# Substitutions in a minibinder against methionine aminopeptidase

The surface this binder covers on an actinomycete methionine aminopeptidase is an exposed strand edge, flanked by hydrophobic side chains and by loops that carry charged and aromatic residues. The binder is a 66-residue miniprotein. All structures and binding outcomes described here come from computational prediction, and none was measured.

Target sequence: MITDGDIVNIDVTAYIGGVHGDTNATFPAGDVADEHRLLVDRTREATMRAINTVKPGRALSVIGRVIESYANRFGYNVVRDFTGHGIGTTFHNGLVVLHYDQPAVETIMQPGMTFTIEPMINLGALDYEIWDDGWTVVTKDRKWTAQFEHTLLVTDTGVEILTCL

Starting binder sequence: RPRRVVLLDPSGRVLVDAPMPIPDAPELTVSVRVPDRDPADVRVELYLDDDDPLVADPPTATVRRR

Predicted starting complex, target first:
């Protein structure tokens, strides 16, 4: 049962005309400890910092570098196994958006590209387990994770957040 | 006018009431996750354009706009 002091992740997905739009946010339930509130706030900030780097002609890998650099200031760890993805007429159209620093990725952002930025950031270690339901993922050390997601469009001059209306 | 999400426990107590960018679409799928917990006993209300919310029962539900 969810109670005061929990954090809750809520994901809303829309399907229209063969196009997928995802938004995801983490919310404190009632009064939460400062450590957990800061995790939530800083995960939101990391996400927004990454969004603000998006422009045509820039390396896609800047996204992960900015997220990881910011999270590391506070001793957090960015989850590596879950990535952002390209959006098109199908879900996951082959573009992968890493939320950690990987300079070997040579992809350059181009106008018209549509993708998500959705970092998961852990207070503690990255080791995780999946429950018997096959989809619930929890950290082995039971330290908390926060996540925020936006769907973005690279414009001729910068970025448009498609999930912010 | 801001779109927001409200999360309620079984007694009707508000646990979350916060702005959230909710896509404008005729059909929405809502998922809820909580660390180390089964969220099945909460209710989600999505407020889009007015004070009449779409109601979803986690952990995952699909809801339609009228």
């Amino acid at each position: 049962m969810i109670t005061d002091g929990d954090i809750v992740n809520i994901d809303v997905t829309a399907y229209i005309g063969g196009v997928h739009g995802d938004t995801n946010a983490t919310f404190p339930a009632g009064d939460v400890a400062d450590e957990h509130r800061l995790l939530v706030d800083r995960t939101r900030e990391a996400t927004m910092r990454a969004i603000n780097t998006v422009k045509p002609g820039r390396a896609l890998s800047v996204i992960g570098r900015v997220i990881e650099s910011y999270a590391n200031r506070f001793g957090y760890n960015v989850v590596r196994d879950f990535t952002g993805h390209g959006i098109g007429t199908t879900f996951h159209n082959g573009l992968v958006v890493l939320h950690y620093d990987q300079p070997a990725v040579e992809t350059i952002m181009q106008p018209g590209m549509t993708f998500t930025i959705e970092p998961m950031i852990n207070l503690g270690a990255l080791d995780y387990e999946i429950w018997d339901d096959g989809w619930t993922v929890v950290t082995k050390d039971r330290k908390w994770t926060a996540q925020f997601e936006h769907t973005l469009l690279v414009t001729d001059t910068g970025v448009e957040i498609l999930t912010c209306l | 006018r801001p779109r927001r999400v409200v999360l309620l426990d079984p007694s009707g107590r508000v646990l979350v009431d916060a702005p959230m960018p909710i896509p404008d679409a005729p059909e929405l799928t809502v998922s809820v996750r909580v660390p180390d917990r089964d969220p099945a006993d909460v209710r989600v209300e999505l407020y889009l354009d007015d004070d009449d919310p779409l109601v979803a029962d986690p952990p995952t539900a699909t809801v339609r706009r009228r």

In the starting model, the binder's third strand runs along the target's edge, with backbone hydrogen bonds from binder T29, S31 and R33 to target T13, D11 and N9. Binder V5, V16, A18 and M20 gather around target F27. In the loop after the third strand, binder D36 forms a salt bridge with target R142, and binder R37 forms one with target D6.

Each variant is built on the parent sequence, the best design up to that point, and is compared with it. Substitutions always refer to the binder.

1. A25F and R37S together weaken the modelled interaction. Loop residue A25 only grazes target A14 in the parent sequence, whereas R37 pairs with target D6 and hydrogen-bonds to the backbone of target M1. The variant cannot be placed reliably on the target, so its contacts are unknown. Serine has neither the charge nor the reach of arginine, but the added bulk at position 25 could also be responsible.

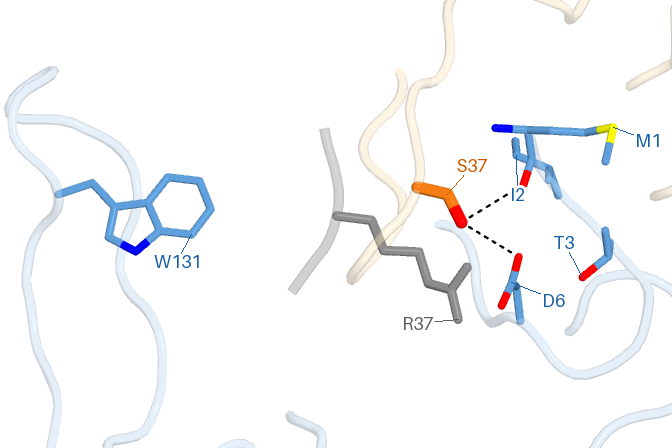
R37S near target M1, I2 and D6, with the old side chain in gray, the new one in orange and target residues in blue. The close-ups each come from a single predicted structure, whose polar contacts are dashed; the text goes by what most predictions agree on, which may be fewer bonds.

2. L15F is predicted to bind worse. In the second strand, L15 rests against target I2 and shares a backbone hydrogen bond with target G30. With phenylalanine, the model settles on no convincing arrangement of the complex. Both side chains are hydrophobic, which suggests that the broad, rigid ring is the wrong shape for this spot.

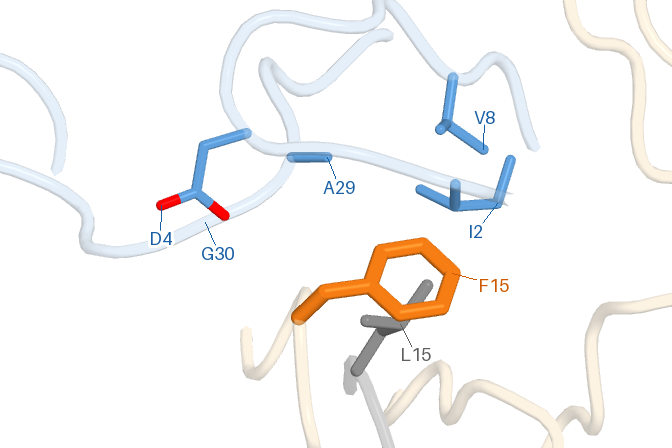
L15F with target I2, V8, A29 and G30.

3. With P21G and V34S, the modelled interaction gets stronger. Glycine keeps the backbone hydrogen bond to target T23 but gives up proline's contact with target T163. Just past the third strand, S34 still touches target I2 and V8, and trades valine's contact with target D6 for a hydrogen bond to the backbone of target I7. Binder R37 also settles against target M1 and I2, while binder P35 leaves target W144. The new hydrogen bond is a plausible source of the gain, though neither substitution is tested alone. Both enter the parent sequence.

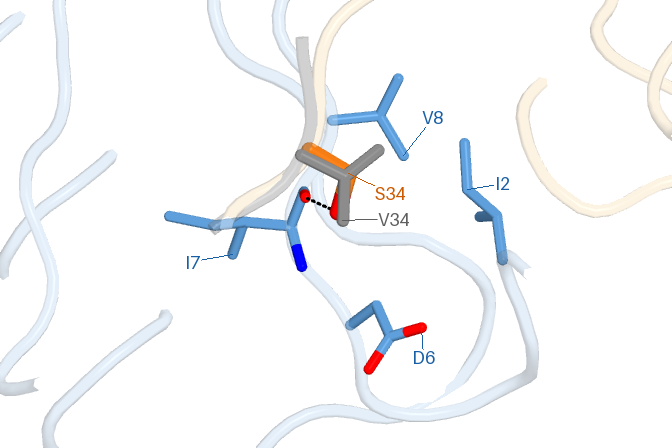
V34S with target I2, D6, I7 and V8.

4. The variant carrying I22K and D38E is much less likely to bind, by the model. Both loop residues make only glancing contacts in the parent sequence, I22 with target V12, T23 and T163, and D38 with target M1 and I2. The variant has no dependable modelled position. Lysine may be a poor fit beside these uncharged target residues, but this pair cannot separate the two effects.

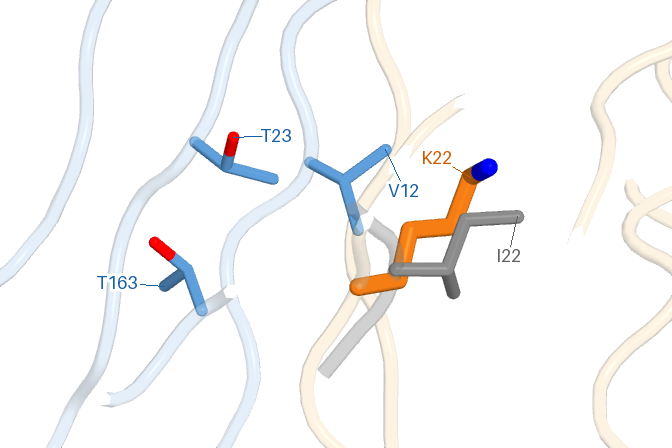
I22K with target V12, T23 and T163.

5. V42M is predicted to be deleterious. Valine in this loop leans on target I2, and the longer methionine reaches target M1 as well. Binder V32 gains contact with target I10, but packing is lost between binder S34 and target V8, binder R37 and target D6, and binder D41 and target M1. In this parent sequence, the extra reach seems to come at the expense of neighboring contacts.

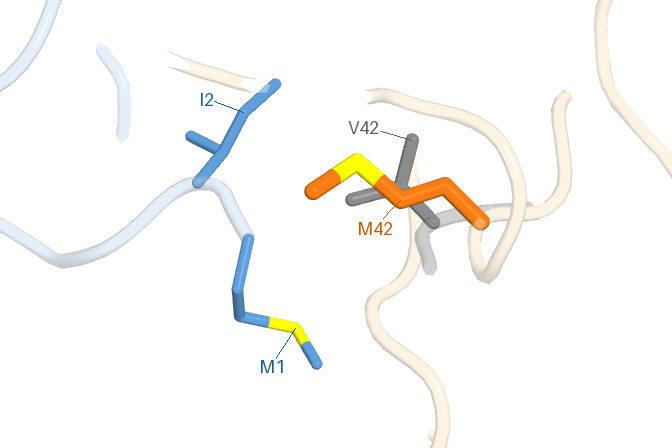
V42M with target M1 and I2.

6. On its own, D38E is predicted to be neutral. Glutamate keeps the negative charge and only brushes target M1, much as aspartate brushed M1 and I2. Binder S34, R37 and D41 lose some packing at no evident cost. This points to I22K, alone or in combination, as the likelier problem in variant 4. The parent sequence keeps D38.

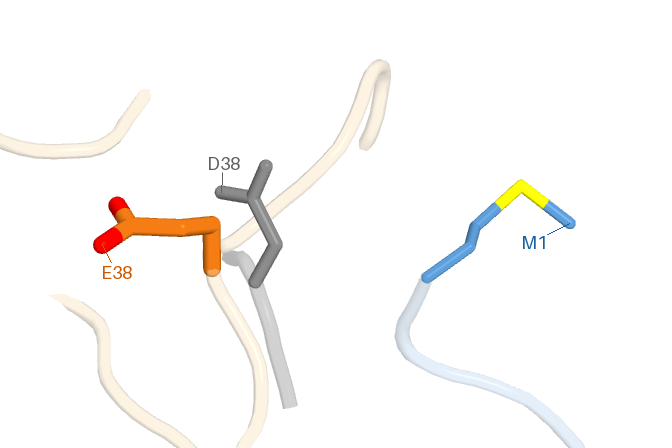
D38E beside target M1.

7. Combining A18W with R33W makes the modelled interaction far weaker. A18, in the second strand, sits against target F27, and R33 lies along target N9 and pairs with its backbone. No trustworthy complex emerges for the variant. Tryptophan could crowd the space that alanine fits, or disturb the strand pairing at position 33, and either might be enough.

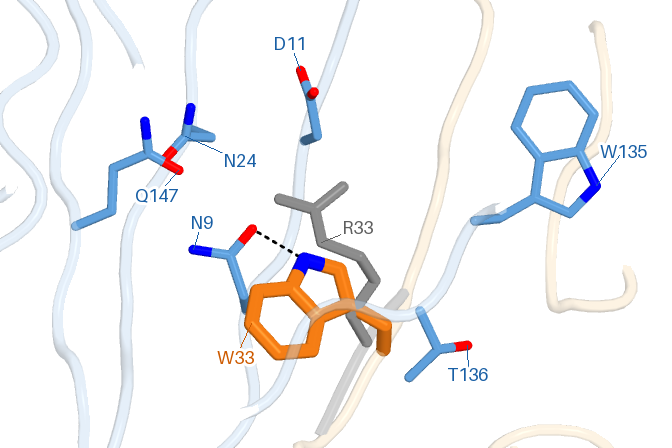
R33W with target N9, D11, W135 and Q147.

8. V16I is predicted to bind better. Valine in the second strand touches target F27 and A29, and isoleucine keeps both while extending to target V8. Binder P35 also regains target W144. One extra carbon appears to fill the hydrophobic patch more fully, while preserving the branching near the backbone that suits a strand. I16 joins the parent sequence.

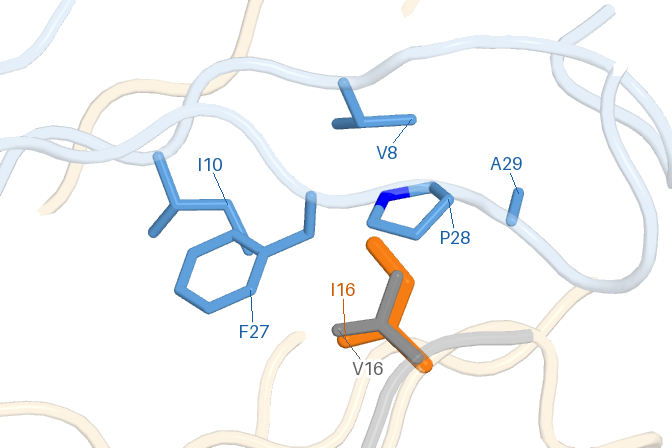
V16I with target V8, F27 and A29.

9. D41L leaves the modelled interaction about the same. Leucine touches target M1 just as aspartate does, and binder L7 loses contact with target V8. Since a charged and a hydrophobic side chain do about equally well, this loop position seems to matter little. The substitution is not kept.

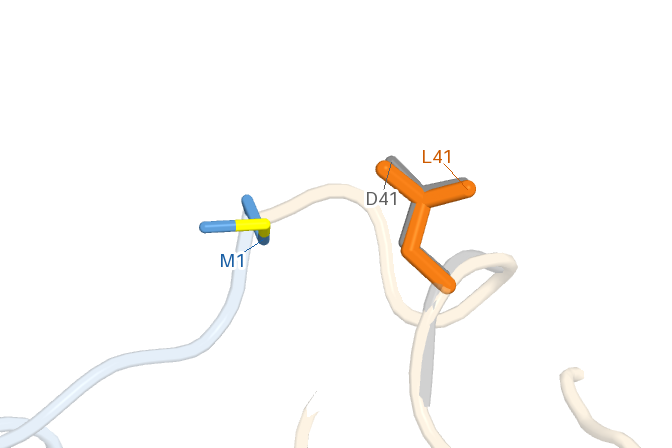
D41L beside target M1.

10. I16V with S31T is less likely to bind, by the model. The restored valine touches only target F27, giving up V8 and A29, while T31 keeps serine's backbone pairing with target D11. Reversing the gain of variant 8 could account for the result, although a contribution from threonine cannot be excluded.

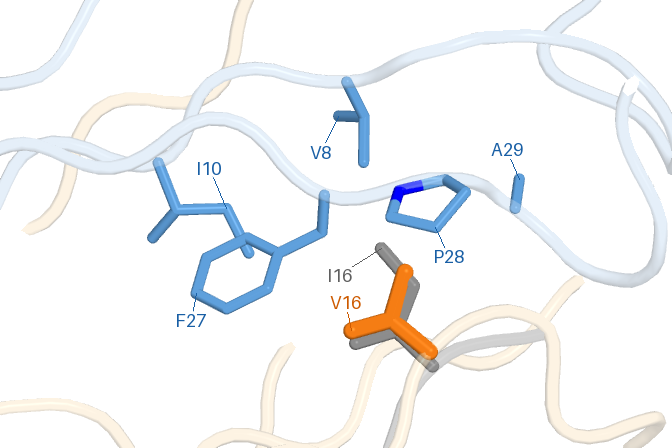
I16V with target V8, F27 and A29.

11. V42I is predicted to be strongly deleterious. The side chain's contact shifts from target I2 to V8. Binder L7 gains target I10, but binder P23 leaves target V12, binder P35 leaves target W144, and the salt bridge from binder D36 to target R142 breaks. Such scattered losses suggest that the larger branched residue changes how the binder sits. The same valine-to-isoleucine step that helps at position 16 is costly here.

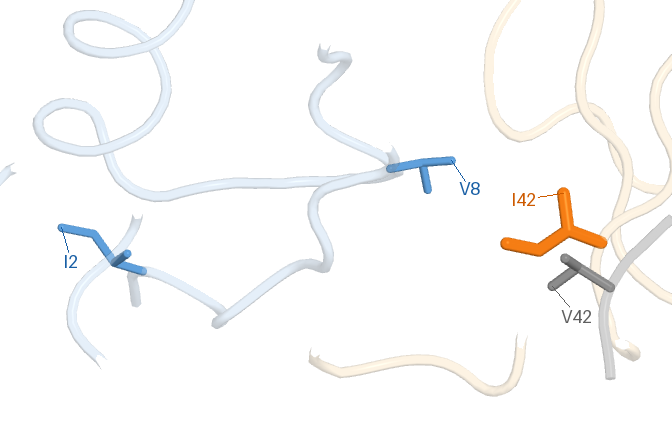
V42I with target I2 and V8.

12. Predicted binding is essentially unchanged by S31N. Asparagine keeps the third strand's backbone pairing with target D11, and binder L7 slips away from target V8. Main-chain hydrogen bonds can survive a change of side chain, which probably explains the tolerance. S31 stays.

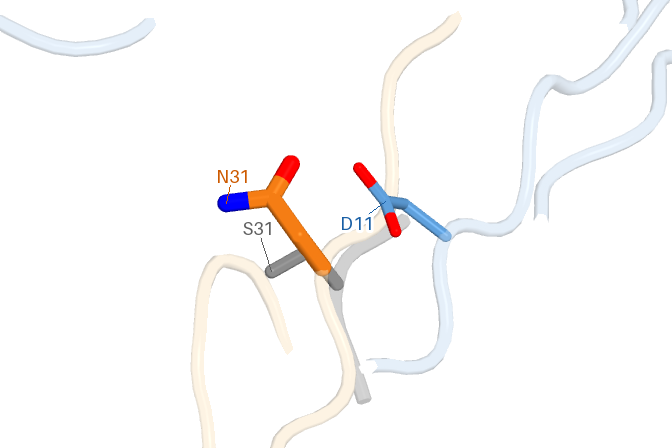
S31N opposite target D11.

13. The modelled interaction gets weaker with A18Q. Glutamine touches target F27 as alanine does, and no other contact changes, so the contacts do not explain the decline. A long polar side chain may be less suited than a methyl group to lying against the aromatic ring.

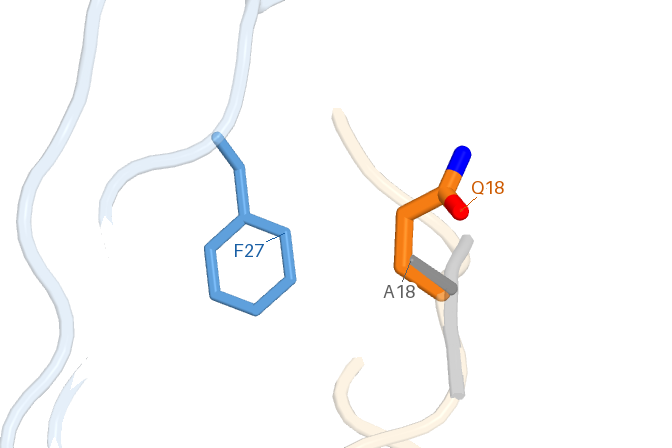
A18Q beside target F27.

14. V30S is predicted to bind worse. From the third strand, valine lightly touches target I10, D11 and V12, and serine retains only the faint contacts with D11 and V12. Binder P23 loses target V12, and binder D36 loses its salt bridge with target R142. Valine favors strand structure more than serine does, so it may be supporting the binding edge despite its modest direct contact.

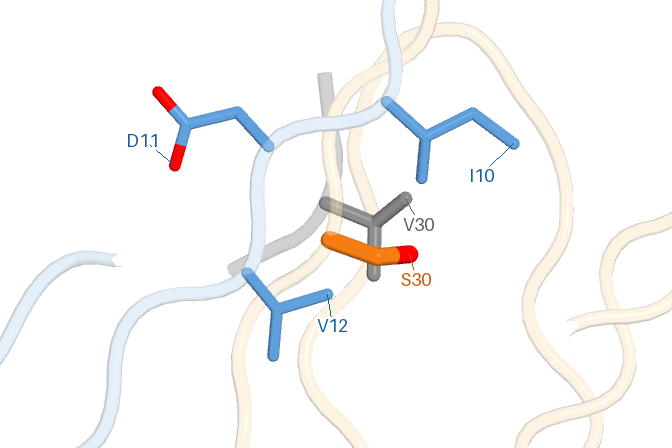
V30S with target I10, D11 and V12.

15. By the model, V5L makes the binder less likely to bind. Both residues contact target I10 and F27 from the first strand, and the variant even adds a contact between binder V32 and target I10. The contacts offer no clear cause, though leucine may fit the strand or the available space less well.

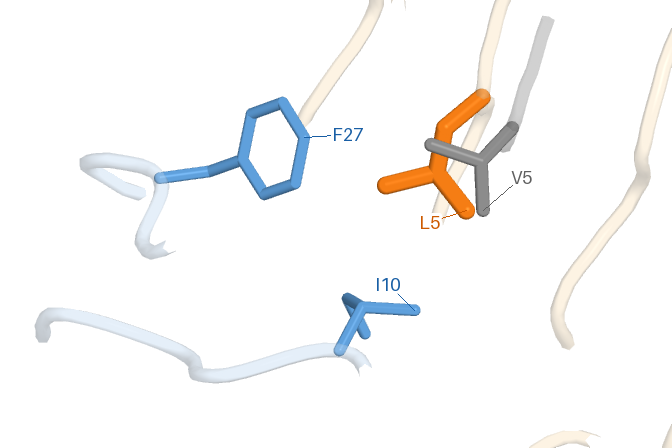
V5L with target I10 and F27.

16. D36N is predicted to be beneficial. Aspartate in this loop forms a salt bridge with target R142. Asparagine gives that up, stays against R142, and hydrogen-bonds to the backbone of target T139 and R142. Its amide can donate hydrogen bonds to backbone carbonyls, which a carboxylate cannot, and this may be worth more than the charge pair. N36 is carried forward.

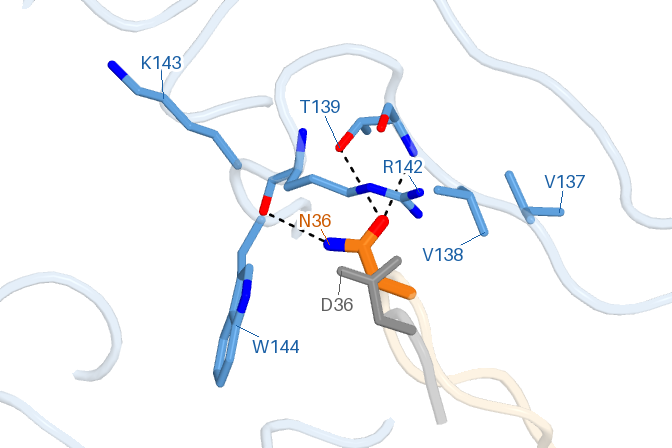
D36N with target T139, R142 and W144.

17. T60D has no appreciable effect on predicted binding. Neither side chain makes a lasting contact with the target from this position in the sixth strand. Binder R33 loses its packing against target N9 and hydrogen bonds to target N9 and Q147, apparently without penalty. The parent sequence retains T60.

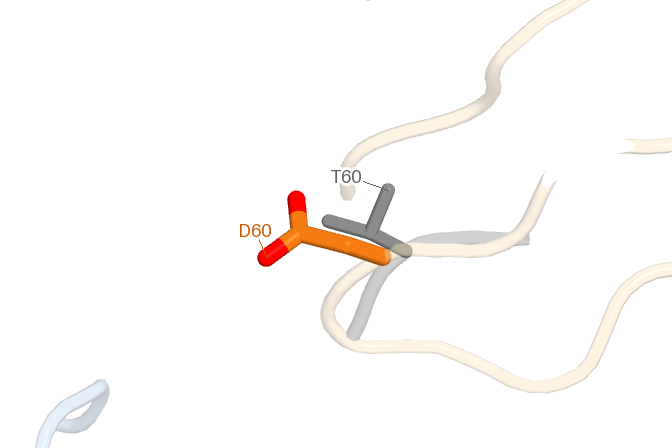
T60D, with no target residue close enough to be drawn.

18. S31N, now in the parent sequence containing N36, is again predicted to be neutral. Backbone pairing with target D11 persists and nothing else shifts. The repeat supports the view that serine and asparagine serve this strand about equally well, and S31 remains.

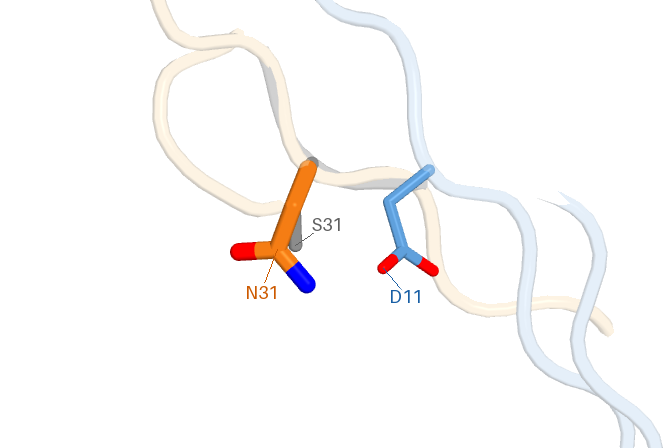
S31N beside target D11.

19. D38S and V42M together are predicted to bind better. In the current parent model, D38 hydrogen-bonds to target W135 but lies close to the like charge of target D133. Serine removes that charge and makes only light contacts, including ones with target W131, D133 and T136. M42 keeps valine's contact with target I2. Binder S31 now touches target W135, and binder V32 and R33 hydrogen-bond to it, while R33 gives up side-chain contacts with target N9 and Q147. Relief of repulsion may let the W135 loop close in. However, D38S is never tested alone, and V42M, deleterious in variant 5, may behave differently in this setting. Both are kept.

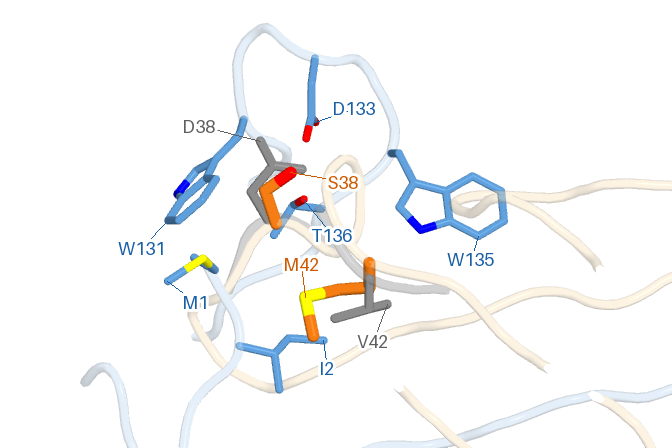
D38S and V42M with target M1, I2, D133 and W135.

Variant 19 is the best design overall. It carries V16I, P21G, V34S, D36N, D38S and V42M, has a confidently modelled interface, and is predicted to bind far better than the starting design.

Final binder sequence: RPRRVVLLDPSGRVLIDAPMGIPDAPELTVSVRSPNRSPADMRVELYLDDDDPLVADPPTATVRRR

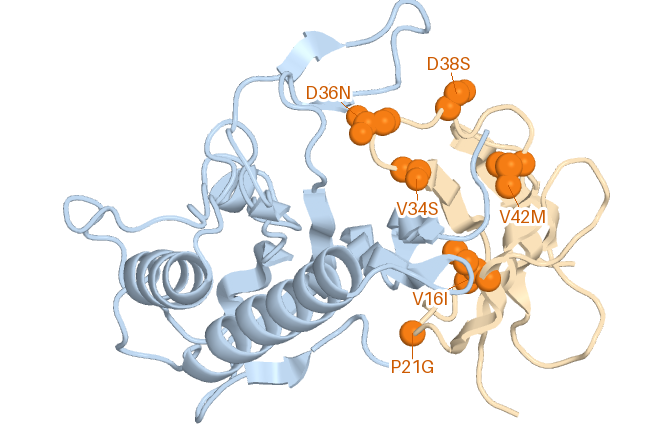
The final complex, with the target in pale blue, the binder in pale orange and the side chains that differ from the start as orange spheres.

The predictions favor a binder that pairs its backbone with target N9, D11 and T13 through positions 33, 31 and 29, with valine preferred to serine at position 30. Beside that strand, the hydrophobic patch around target V8, I10 and F27 favors closely sized nonpolar side chains: valine at binder position 5, isoleucine at 16 and alanine at 18, accompanied by M20. Leucine suits position 15, next to target I2.

In the loop that follows the strand, the favored design uses small, uncharged polar residues. Binder S34 and N36 hydrogen-bond to the target backbone at I7 and R142, and S38 avoids placing a negative charge near target D133. Binder R37 keeps its salt bridge with target D6, and target W135 is met by the third strand and by binder P39, P59 and T60.

The predictions argue against an aromatic ring at position 15, glutamine at 18, leucine at 5 and isoleucine at 42, where methionine is favored only alongside D38S in the later parent sequence. Lysine at 22, phenylalanine at 25, serine at 37 and tryptophan at 18 or 33 also warrant caution, although each is seen only in a pair.